# An antibody Fv against a Halobacterial output domain-containing protein

A loop tyrosine stood out on the target, a Halobacterial output domain-containing protein from Halococcus (possibly a single domain of it), where several side chains of the starting antibody converged on its ring. All structures and effects below were computed, and none was confirmed by experiment.

Target sequence: MSTTESLTNRERVENALAALLETDENGNSYRYFRASDLNDIDPEVSGAIAGSHLPTIEEESPLSNGLVVDRYTDTDCGPTLWTVRREQ

Starting Fv: VH: EVQLVESGGGVVQPGGSLRLSCVASGFTVSSYVMNWVRQAPGKGLEWVAFVIGKGGNQYYAESVRGRFTISRDDSKNTVFLQMDSLRPEDTAIYYCAKEIHVYSGGDELIGMKHWGQGTLVTVSS VL: QSALTQPASVSGSPGQSITISCTGTSSDVGFLDYVSWYRQHPGEAPKAIIFDVSKRPSGISNRFSGSKFGNTASLTISGLQAEDEADYYCAALGVNIPVLFGGGTKVTVL

Co-folded model of the target and the binder:
Amino acid sequence: MSTTESLTNRERVENALAALLETDENGNSYRYFRASDLNDIDPEVSGAIAGSHLPTIEEESPLSNGLVVDRYTDTDCGPTLWTVRREQ
Amino acid sequence: EVQLVESGGGVVQPGGSLRLSCVASGFTVSSYVMNWVRQAPGKGLEWVAFVIGKGGNQYYAESVRGRFTISRDDSKNTVFLQMDSLRPEDTAIYYCAKEIHVYSGGDELIGMKHWGQGTLVTVSS
Amino acid sequence: QSALTQPASVSGSPGQSITISCTGTSSDVGFLDYVSWYRQHPGEAPKAIIFDVSKRPSGISNRFSGSKFGNTASLTISGLQAEDEADYYCAALGVNIPVLFGGGTKVTVL
Repeated sequence: MSTTESLTNRERVENALAALLETDENGNSYRYFRASDLNDIDPEVSGAIAGSHLPTIEEESPLSNGLVVDRYTDTDCGPTLWTVRREQ
Repeated sequence: EVQLVESGGGVVQPGGSLRLSCVASGFTVSSYVMNWVRQAPGKGLEWVAFVIGKGGNQYYAESVRGRFTISRDDSKNTVFLQMDSLRPEDTAIYYCAKEIHVYSGGDELIGMKHWGQGTLVTVSS
Repeated sequence: QSALTQPASVSGSPGQSITISCTGTSSDVGFLDYVSWYRQHPGEAPKAIIFDVSKRPSGISNRFSGSKFGNTASLTISGLQAEDEADYYCAALGVNIPVLFGGGTKVTVL
């Protein structure tokens, strides 16, 4: 498929997750984050967009690009703290 | 009443293996992040590993990666730490600790509220 | 990876207030507002006293309070009592290690 900008919201969330790991100049293998933190990476990924996709991404982890997403906190009443890392 | 009971510690030679168990009661282990934390004699606390409640994925301190394996048997409500290729610097009391996820007033709390009594691992020749 | 920096010891007289610092970097203490504090009496397992920088779990005296400014968290014990004599550890979630403890502070009550 072309590299033109026809990305789905799911694809944008996945790309933001990969970029989140790459922003650490030390090359860390994991990162804690909240859904809203992805908006700092891609302005088109709102916290609501990220939050709607993260549960499915978690369940499907490891993703084909090797990302693993986990729910560090499992709460019904507040923002979830997530982790992302690369597959071992 | 939440309780965590560690067992499986002992004396082992360098290069040996041990498997620690943490039997939990009063809560379901698969609903929480579960930790192993160790404390060498006369030293401070050092985080070793945790297992995520949902999905069961494992995270490790760099000092133990590749040698230790955290795992869980949900049918027995038990967390394990398999320790291979043991070194003298692994000598410590090993604590099992449960992450807190209690909402009171709507706030999420993060930290290790419940700890077991610990089990001693001694690695010496 | 070094431990979070705490003073090795702090002392005070009964009834006084003492403060224990816990200094890290923007990659740990300064990273998220998830700093916790643990008290350990000799021969016992650690006991949590503060979560989320400043929140006391049920059953913890309001003599314990926590705060954070920049990359330094602080635990304050007011109305110091003999049972406060123990080792105290801070912990934070970090970018470089999922959970990072401080080196510990021995509190002595004079």

HC and LC mark the antibody's heavy and light chains, each numbered sequentially. That tyrosine was target Tyr72. Each mutant was built on and compared with the current lead, initially the starting Fv.

## CDR-H2 and the target strands

HC Asn57 to Gln had a negative predicted effect. In CDR-H2, Asn57 had hydrogen-bonded to target Asp70. The longer amide still touched Asp70 and reached target Val68, but bonded to target Arg85 instead, suggesting that the shorter reach suited this spot.

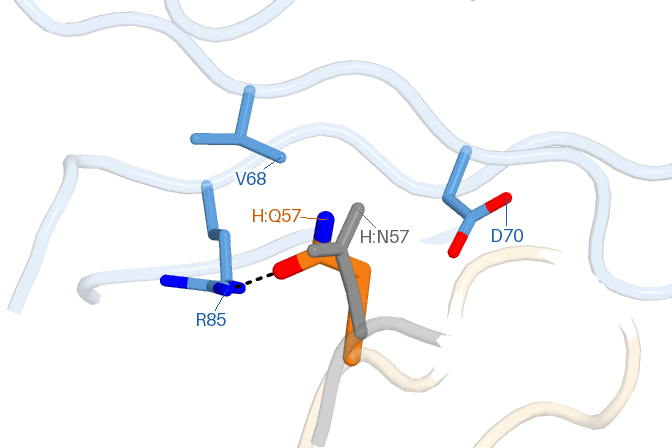
HC Asn57 to Gln with target Val68, Asp70 and Arg85; in close-ups, old side chains are gray, new ones orange and target residues blue. Only one of the repeated predictions is pictured each time, with dashes for its possible hydrogen bonds; only those that persist from model to model count as bonds in the text.

Combining HC Tyr59 to Asn, HC Tyr103 to His and LC Leu93 to Tyr was predicted to be strongly deleterious, and no reliable complex emerged. Tyr59 had lain against target Tyr30 and Arg85 while hydrogen-bonding to Asp70 and Thr83, a double role that Asn is probably too small to fill. Tyr103 had touched target Thr75 and Cys77, and Leu93 target Tyr32.

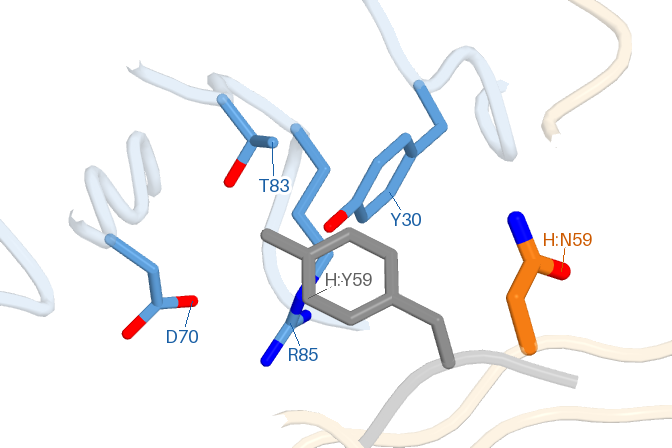
HC Tyr59 to Asn with target Tyr30, Asp70, Thr83 and Arg85.

## CDR-L3 and the Tyr72 loop

LC Gly94 to Asp was expected to hurt. The glycine backbone in CDR-L3 had hydrogen-bonded to target Tyr30, whereas Asp only grazed it, and neighboring LC Val95 also lost its bond to Tyr30. Glycine may have permitted a backbone shape that Asp disfavored.

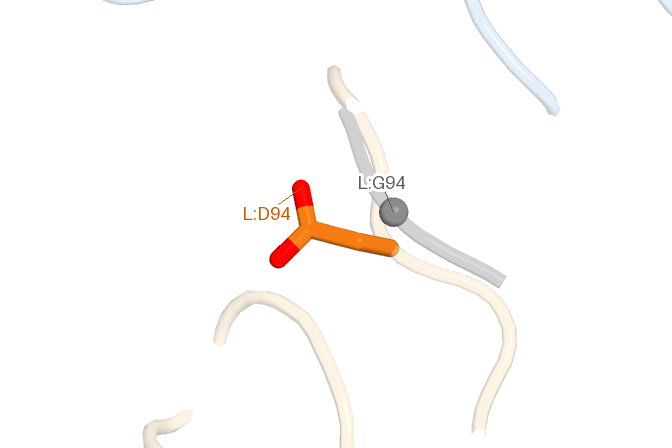
LC Gly94 to Asp, with no target residue close enough to draw.

For HC Ile52 to Asp, Glu99 to Val and Ile110 to His, the predicted effect was negative. All the original residues had touched target Tyr72, with Glu99 also hydrogen-bonding to it. In a shifted pose, Asp52 bonded to Tyr72 but Val99 and His110 made no lasting contact. The new bond apparently could not replace the packing around the ring.

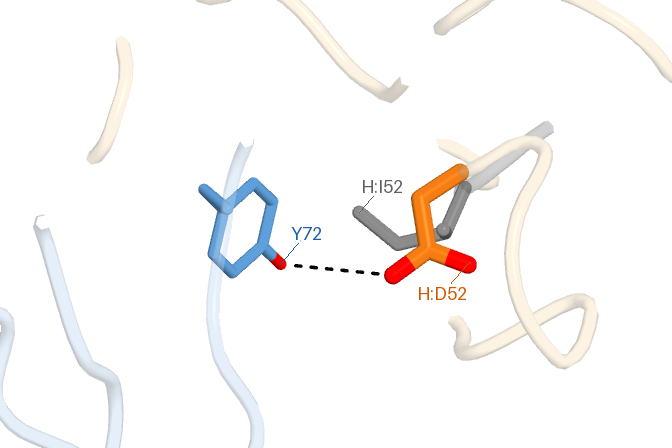
HC Ile52 to Asp with target Tyr72, the old binder overlaid on the new pose.

LC Gly94 to Asp, Val95 to Tyr and Ile97 to Gly were together predicted to be deleterious. Gly97 preserved the backbone bond to target Tyr30, but positions 94 and 95 lost theirs. Tyr95 leaned on target Arg31 and no longer bonded to target Asn28. Asp94, already unfavorable alone, may have sufficed to explain the result.

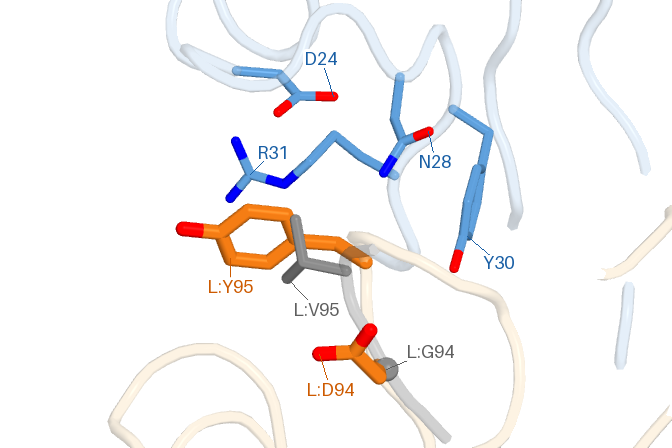
LC Val95 to Tyr and Gly94 to Asp with target Asn28, Tyr30 and Arg31.

LC Val95 to Lys was expected to help, and this mutant became the current lead. Lys95 gave up the backbone bond to target Asn28, kept the one to Tyr30 and lay along Arg31. Its long aliphatic stem may have offered useful packing, but with like charges so close, the contacts did not fully explain the gain.

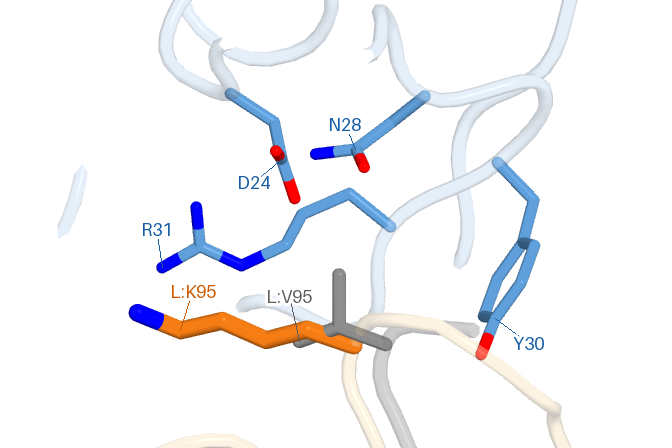
LC Val95 to Lys with target Asp24, Asn28, Tyr30 and Arg31.

## CDR-H2 between helix and strands

HC Lys54 to His, Gln58 to Leu and Gly106 to Tyr had a negative predicted effect. His54 replaced a salt bridge to target Glu58 with a hydrogen bond, plausibly a poorer match for an acidic helix. Leu58 only brushed target Arg85, Tyr106 found no steady partner, and HC Glu108 lost its bond to target Thr73.

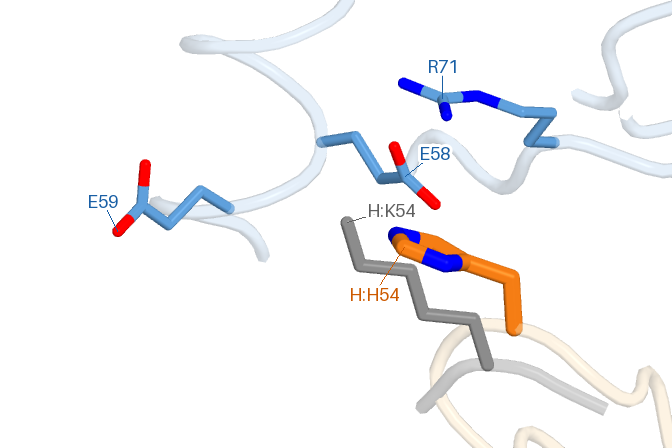
HC Lys54 to His with target Glu58, Glu59 and Arg71.

The mutant carrying HC Ile52 to Leu, Tyr59 to Arg and Tyr103 to Ser was expected to hurt considerably. It could not be placed with confidence. Ile52 had rested against target Asp70 and Tyr72, and Tyr103 against Asp74 and Thr75. Arg59 would have put a flexible cation where a ring had contacted target Arg85.

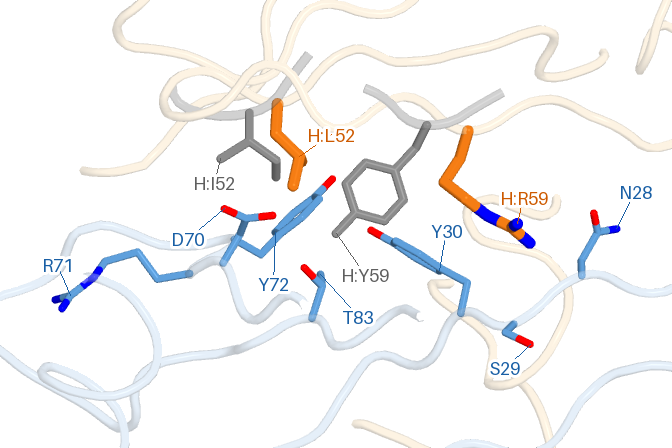
HC Tyr59 to Arg and Ile52 to Leu with target Tyr30, Asp70, Tyr72 and Thr83.

HC Tyr59 to Leu, HC Tyr103 to Gly and LC Pro98 to Leu gave a strongly negative predicted effect. The binding mode was again unresolved. Leu59 lacked a hydroxyl for target Asp70 and Thr83, and Gly103 had no side chain to offer. Pro98 had touched target Tyr30 and made a backbone bond to Tyr32, perhaps aided by its rigidity.

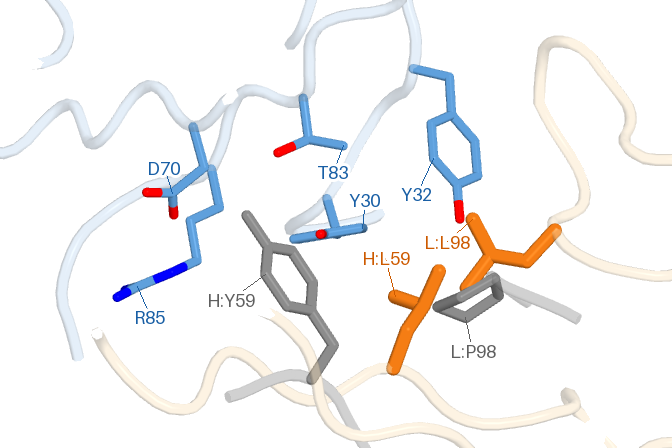
HC Tyr59 to Leu and LC Pro98 to Leu with target Tyr30, Tyr32, Asp70 and Thr83.

HC Gly55 to Lys, HC Ser104 to Asp and LC Val99 to Ser were predicted to be beneficial, and all were carried forward. Where Gly55 had made no stable contact, Lys55 hydrogen-bonded to the backbone of target Glu58, Glu59 and Ser61. These lie at the end of a helix, where exposed carbonyls suit an ammonium group. Asp104 and Ser99 had no persistent contacts, making Lys55 the likeliest contributor, although this mutant did not isolate it.

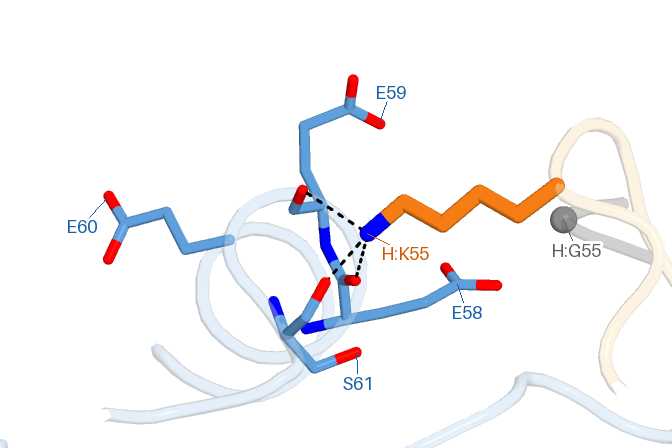
HC Gly55 to Lys with target Glu58, Glu59, Glu60 and Ser61.

## Heavy-chain loops across the site

The predicted effect of HC Gln58 to Trp, His101 to Tyr and Leu109 to Glu was positive, making this mutant the current lead. Trp58 retained a backbone bond to target Arg85 and added packing against Arg85 and Tyr30, partners well suited to an indole. Tyr101 reached target Thr73, which His101 had no longer held, while position 109 stayed out of contact. The added aromatic surface may have outweighed the loss of the bond from HC Tyr59 to target Asp70.

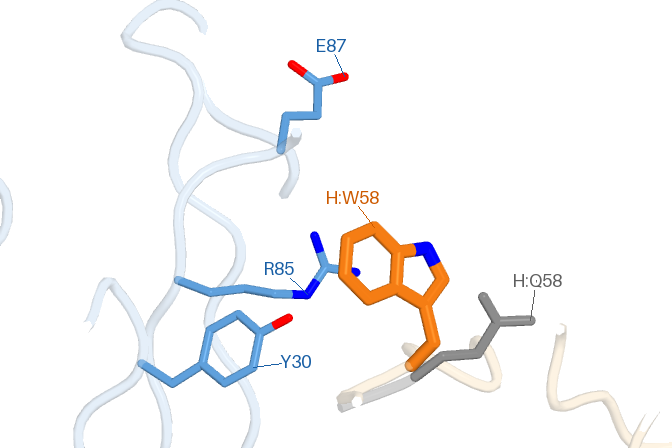
HC Gln58 to Trp with target Tyr30, Arg85 and Glu87.

HC Phe50 to Tyr, Tyr59 to Ser and Tyr103 to Trp were predicted to be highly deleterious. No dependable pose was found. Phe50 had only skimmed target Tyr32, and Tyr103 had touched Asp74. Ser59 kept a hydroxyl but lacked the ring that had spanned target Tyr30, Thr83 and Arg85.

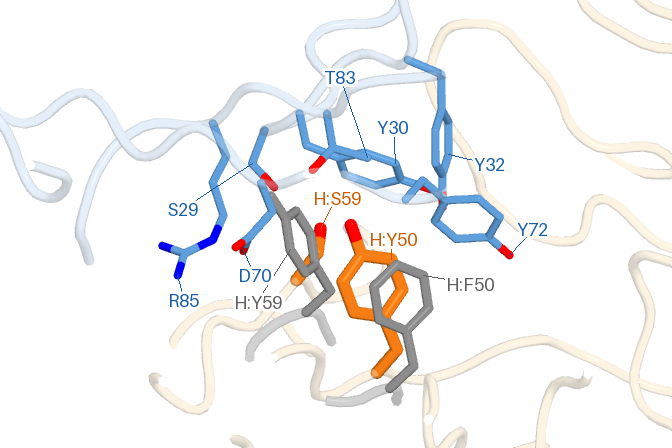
HC Tyr59 to Ser and Phe50 to Tyr with target Tyr30, Tyr32, Thr83 and Arg85.

On its own, HC Lys55 to Ser was expected to hurt substantially. Ser55 bonded to target Asp70 instead of the helix end. The pose shifted, and LC Lys95 and Ile97 lost backbone bonds to target Arg31 and Tyr30, respectively. Lys55 thus appeared to help position the whole Fv.

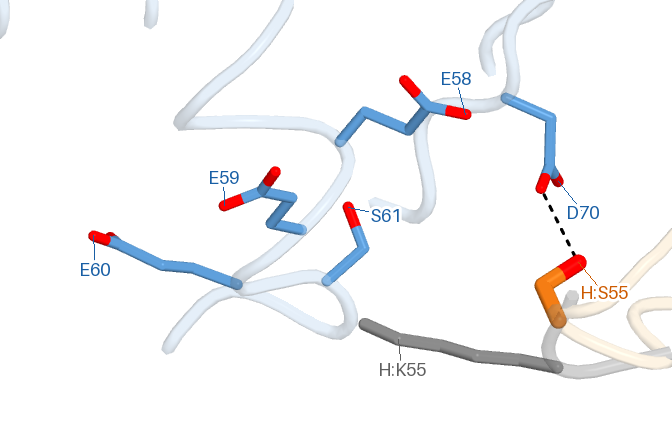
HC Lys55 to Ser with target Glu58, Glu59, Ser61 and Asp70.

HC Ile52 to Arg, HC Lys55 to Arg and LC Lys95 to Val had a large negative predicted effect. In a shifted pose, Arg52 touched target Tyr72 and bonded to the Arg71 backbone, while Arg55 abandoned the helix for a salt bridge with Asp70. Val95 lay against target Arg31 without the backbone bonds Lys95 had made to Arg31 and Tyr32. Here, preserving the charge at position 55 did not preserve its contacts.

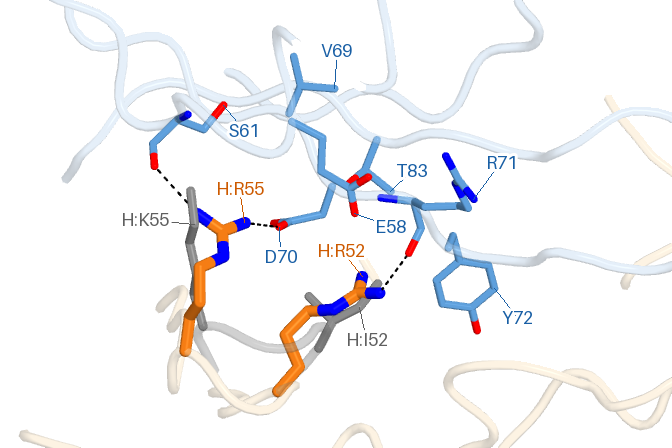
HC Ile52 to Arg and Lys55 to Arg with target Glu58, Asp70, Arg71 and Tyr72.

## Contacts around Tyr30, Tyr72 and the helix

HC Glu99 to Tyr, LC Ile97 to Met and LC Ser99 to Met were expected to hurt markedly. Tyr99 touched target Tyr72 without the hydrogen bond of Glu99, and Met99 made only glancing contact. Met97 kept a backbone bond to target Tyr30 but lost the packing of Ile97 against Tyr30, Arg31, Tyr32 and Thr83, perhaps because a branched side chain fitted better.

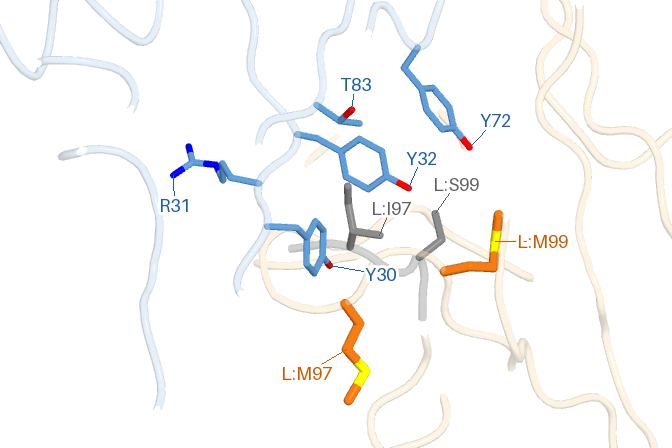
LC Ile97 to Met and Ser99 to Met with target Tyr30, Arg31, Tyr32 and Tyr72.

HC Lys55 to Asn was predicted to be strongly deleterious. The bonds to the helix end disappeared, Asn55 merely approached target Ser61, and LC Lys95 and Ile97 again lost backbone bonds. Like serine, this short, neutral residue probably lacked the necessary reach and charge.

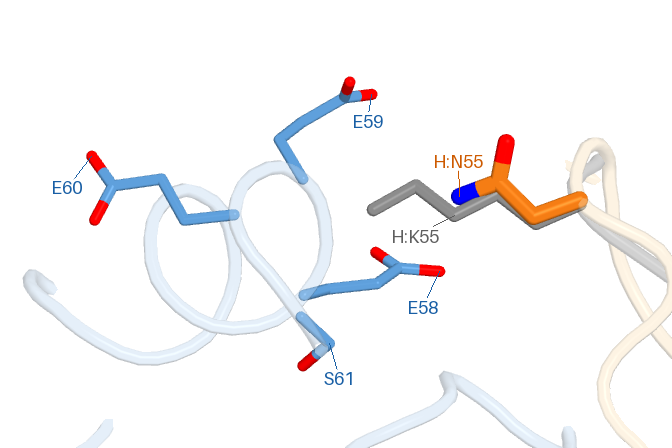
HC Lys55 to Asn with target Glu58, Glu59, Glu60 and Ser61.

For HC Val33 to Met, LC Lys95 to Asp and LC Asn96 to Arg, the predicted effect was sharply negative. The Fv adopted a different pose, with Met33 touching target Tyr30 as well as Tyr72. Asp95 lost the backbone bonds to target Arg31 and Tyr32 and, like Arg96, only hovered near Ser29. The rearrangement obscured each substitution's role.

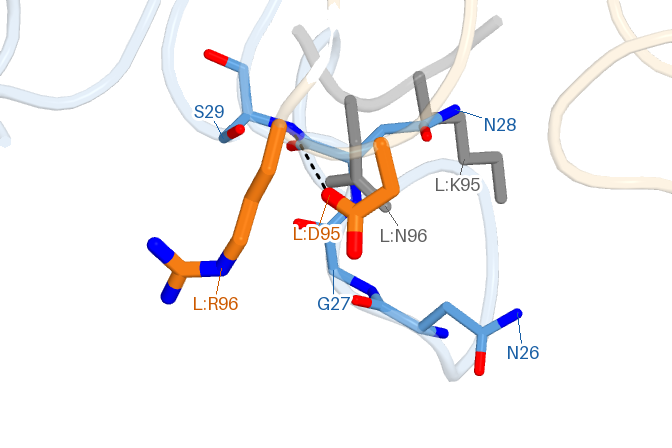
LC Lys95 to Asp and Asn96 to Arg with target Asn26 to Ser29, the old binder overlaid on the new pose.

HC Phe50 to Tyr, Tyr101 to Trp and Tyr103 to His were expected to hurt greatly. Tyr50 gained a hydrogen bond to target Tyr30, Trp101 moved from target Thr73 to Tyr72, and His103 bonded to the Asp74 backbone. Meanwhile, HC Tyr59 lost packing against target Thr83, and LC Leu93 against Tyr72 and Leu81. The new contacts seemingly came at the expense of the existing fit.

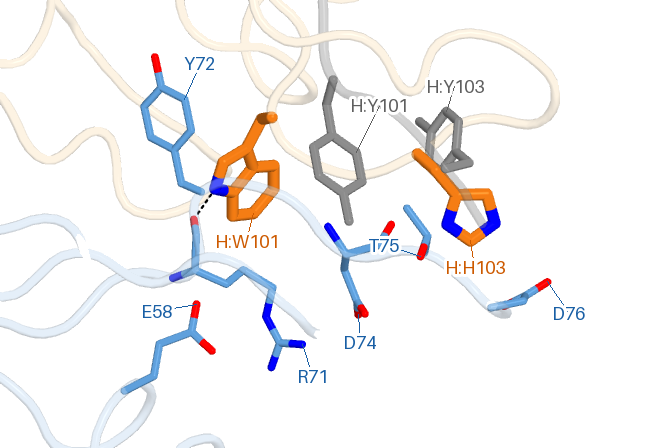
HC Tyr101 to Trp and Tyr103 to His with target Tyr72, Asp74 and Thr75, the old binder overlaid on the new pose.

## The complete interface

The best design carried HC Lys55, Trp58, Tyr101, Asp104 and Glu109 with LC Lys95 and Ser99. Its interface was confidently modelled and predicted to be far better than that of the starting Fv.

Final Fv: VH: EVQLVESGGGVVQPGGSLRLSCVASGFTVSSYVMNWVRQAPGKGLEWVAFVIGKKGNWYYAESVRGRFTISRDDSKNTVFLQMDSLRPEDTAIYYCAKEIYVYDGGDEEIGMKHWGQGTLVTVSS VL: QSALTQPASVSGSPGQSITISCTGTSSDVGFLDYVSWYRQHPGEAPKAIIFDVSKRPSGISNRFSGSKFGNTASLTISGLQAEDEADYYCAALGKNIPSLFGGGTKVTVL

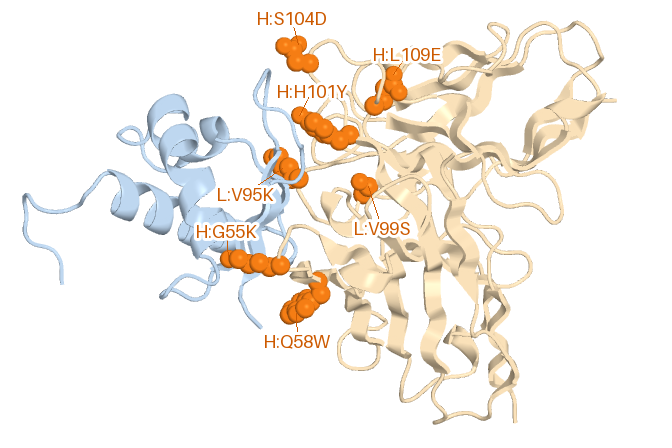
The final complex, with the target pale blue, the binder pale orange and side chains differing from the start as orange spheres.

The predictions favored lysine at HC 55, long and charged enough to engage the backbone at the end of the target's acidic helix. Along the strands, they favored a short amide at HC 57 for target Asp70, and aromatic HC Trp58 and Tyr59 against target Tyr30 and Arg85. Target Tyr72 was best served by nonpolar HC Val33, Ile52 and Ile110 and LC Leu93, with a hydrogen bond from HC Glu99, while HC Tyr101 and Tyr103 covered the adjoining loop. In CDR-L3, Gly94, Lys95 and branched Ile97 suited backbone pairing along target Tyr30 to Tyr32.

The predictions argued against Ser or Asn at HC 55, Gln at HC 57 and Asp at LC 94, each tested alone. They also disfavored charged replacements for HC Ile52 and any tested replacement of HC Tyr59, although these occurred only in combinations, with Tyr59 always changed alongside HC Tyr103. New hydrogen bonds were generally a poor trade when established packing or backbone pairing was lost.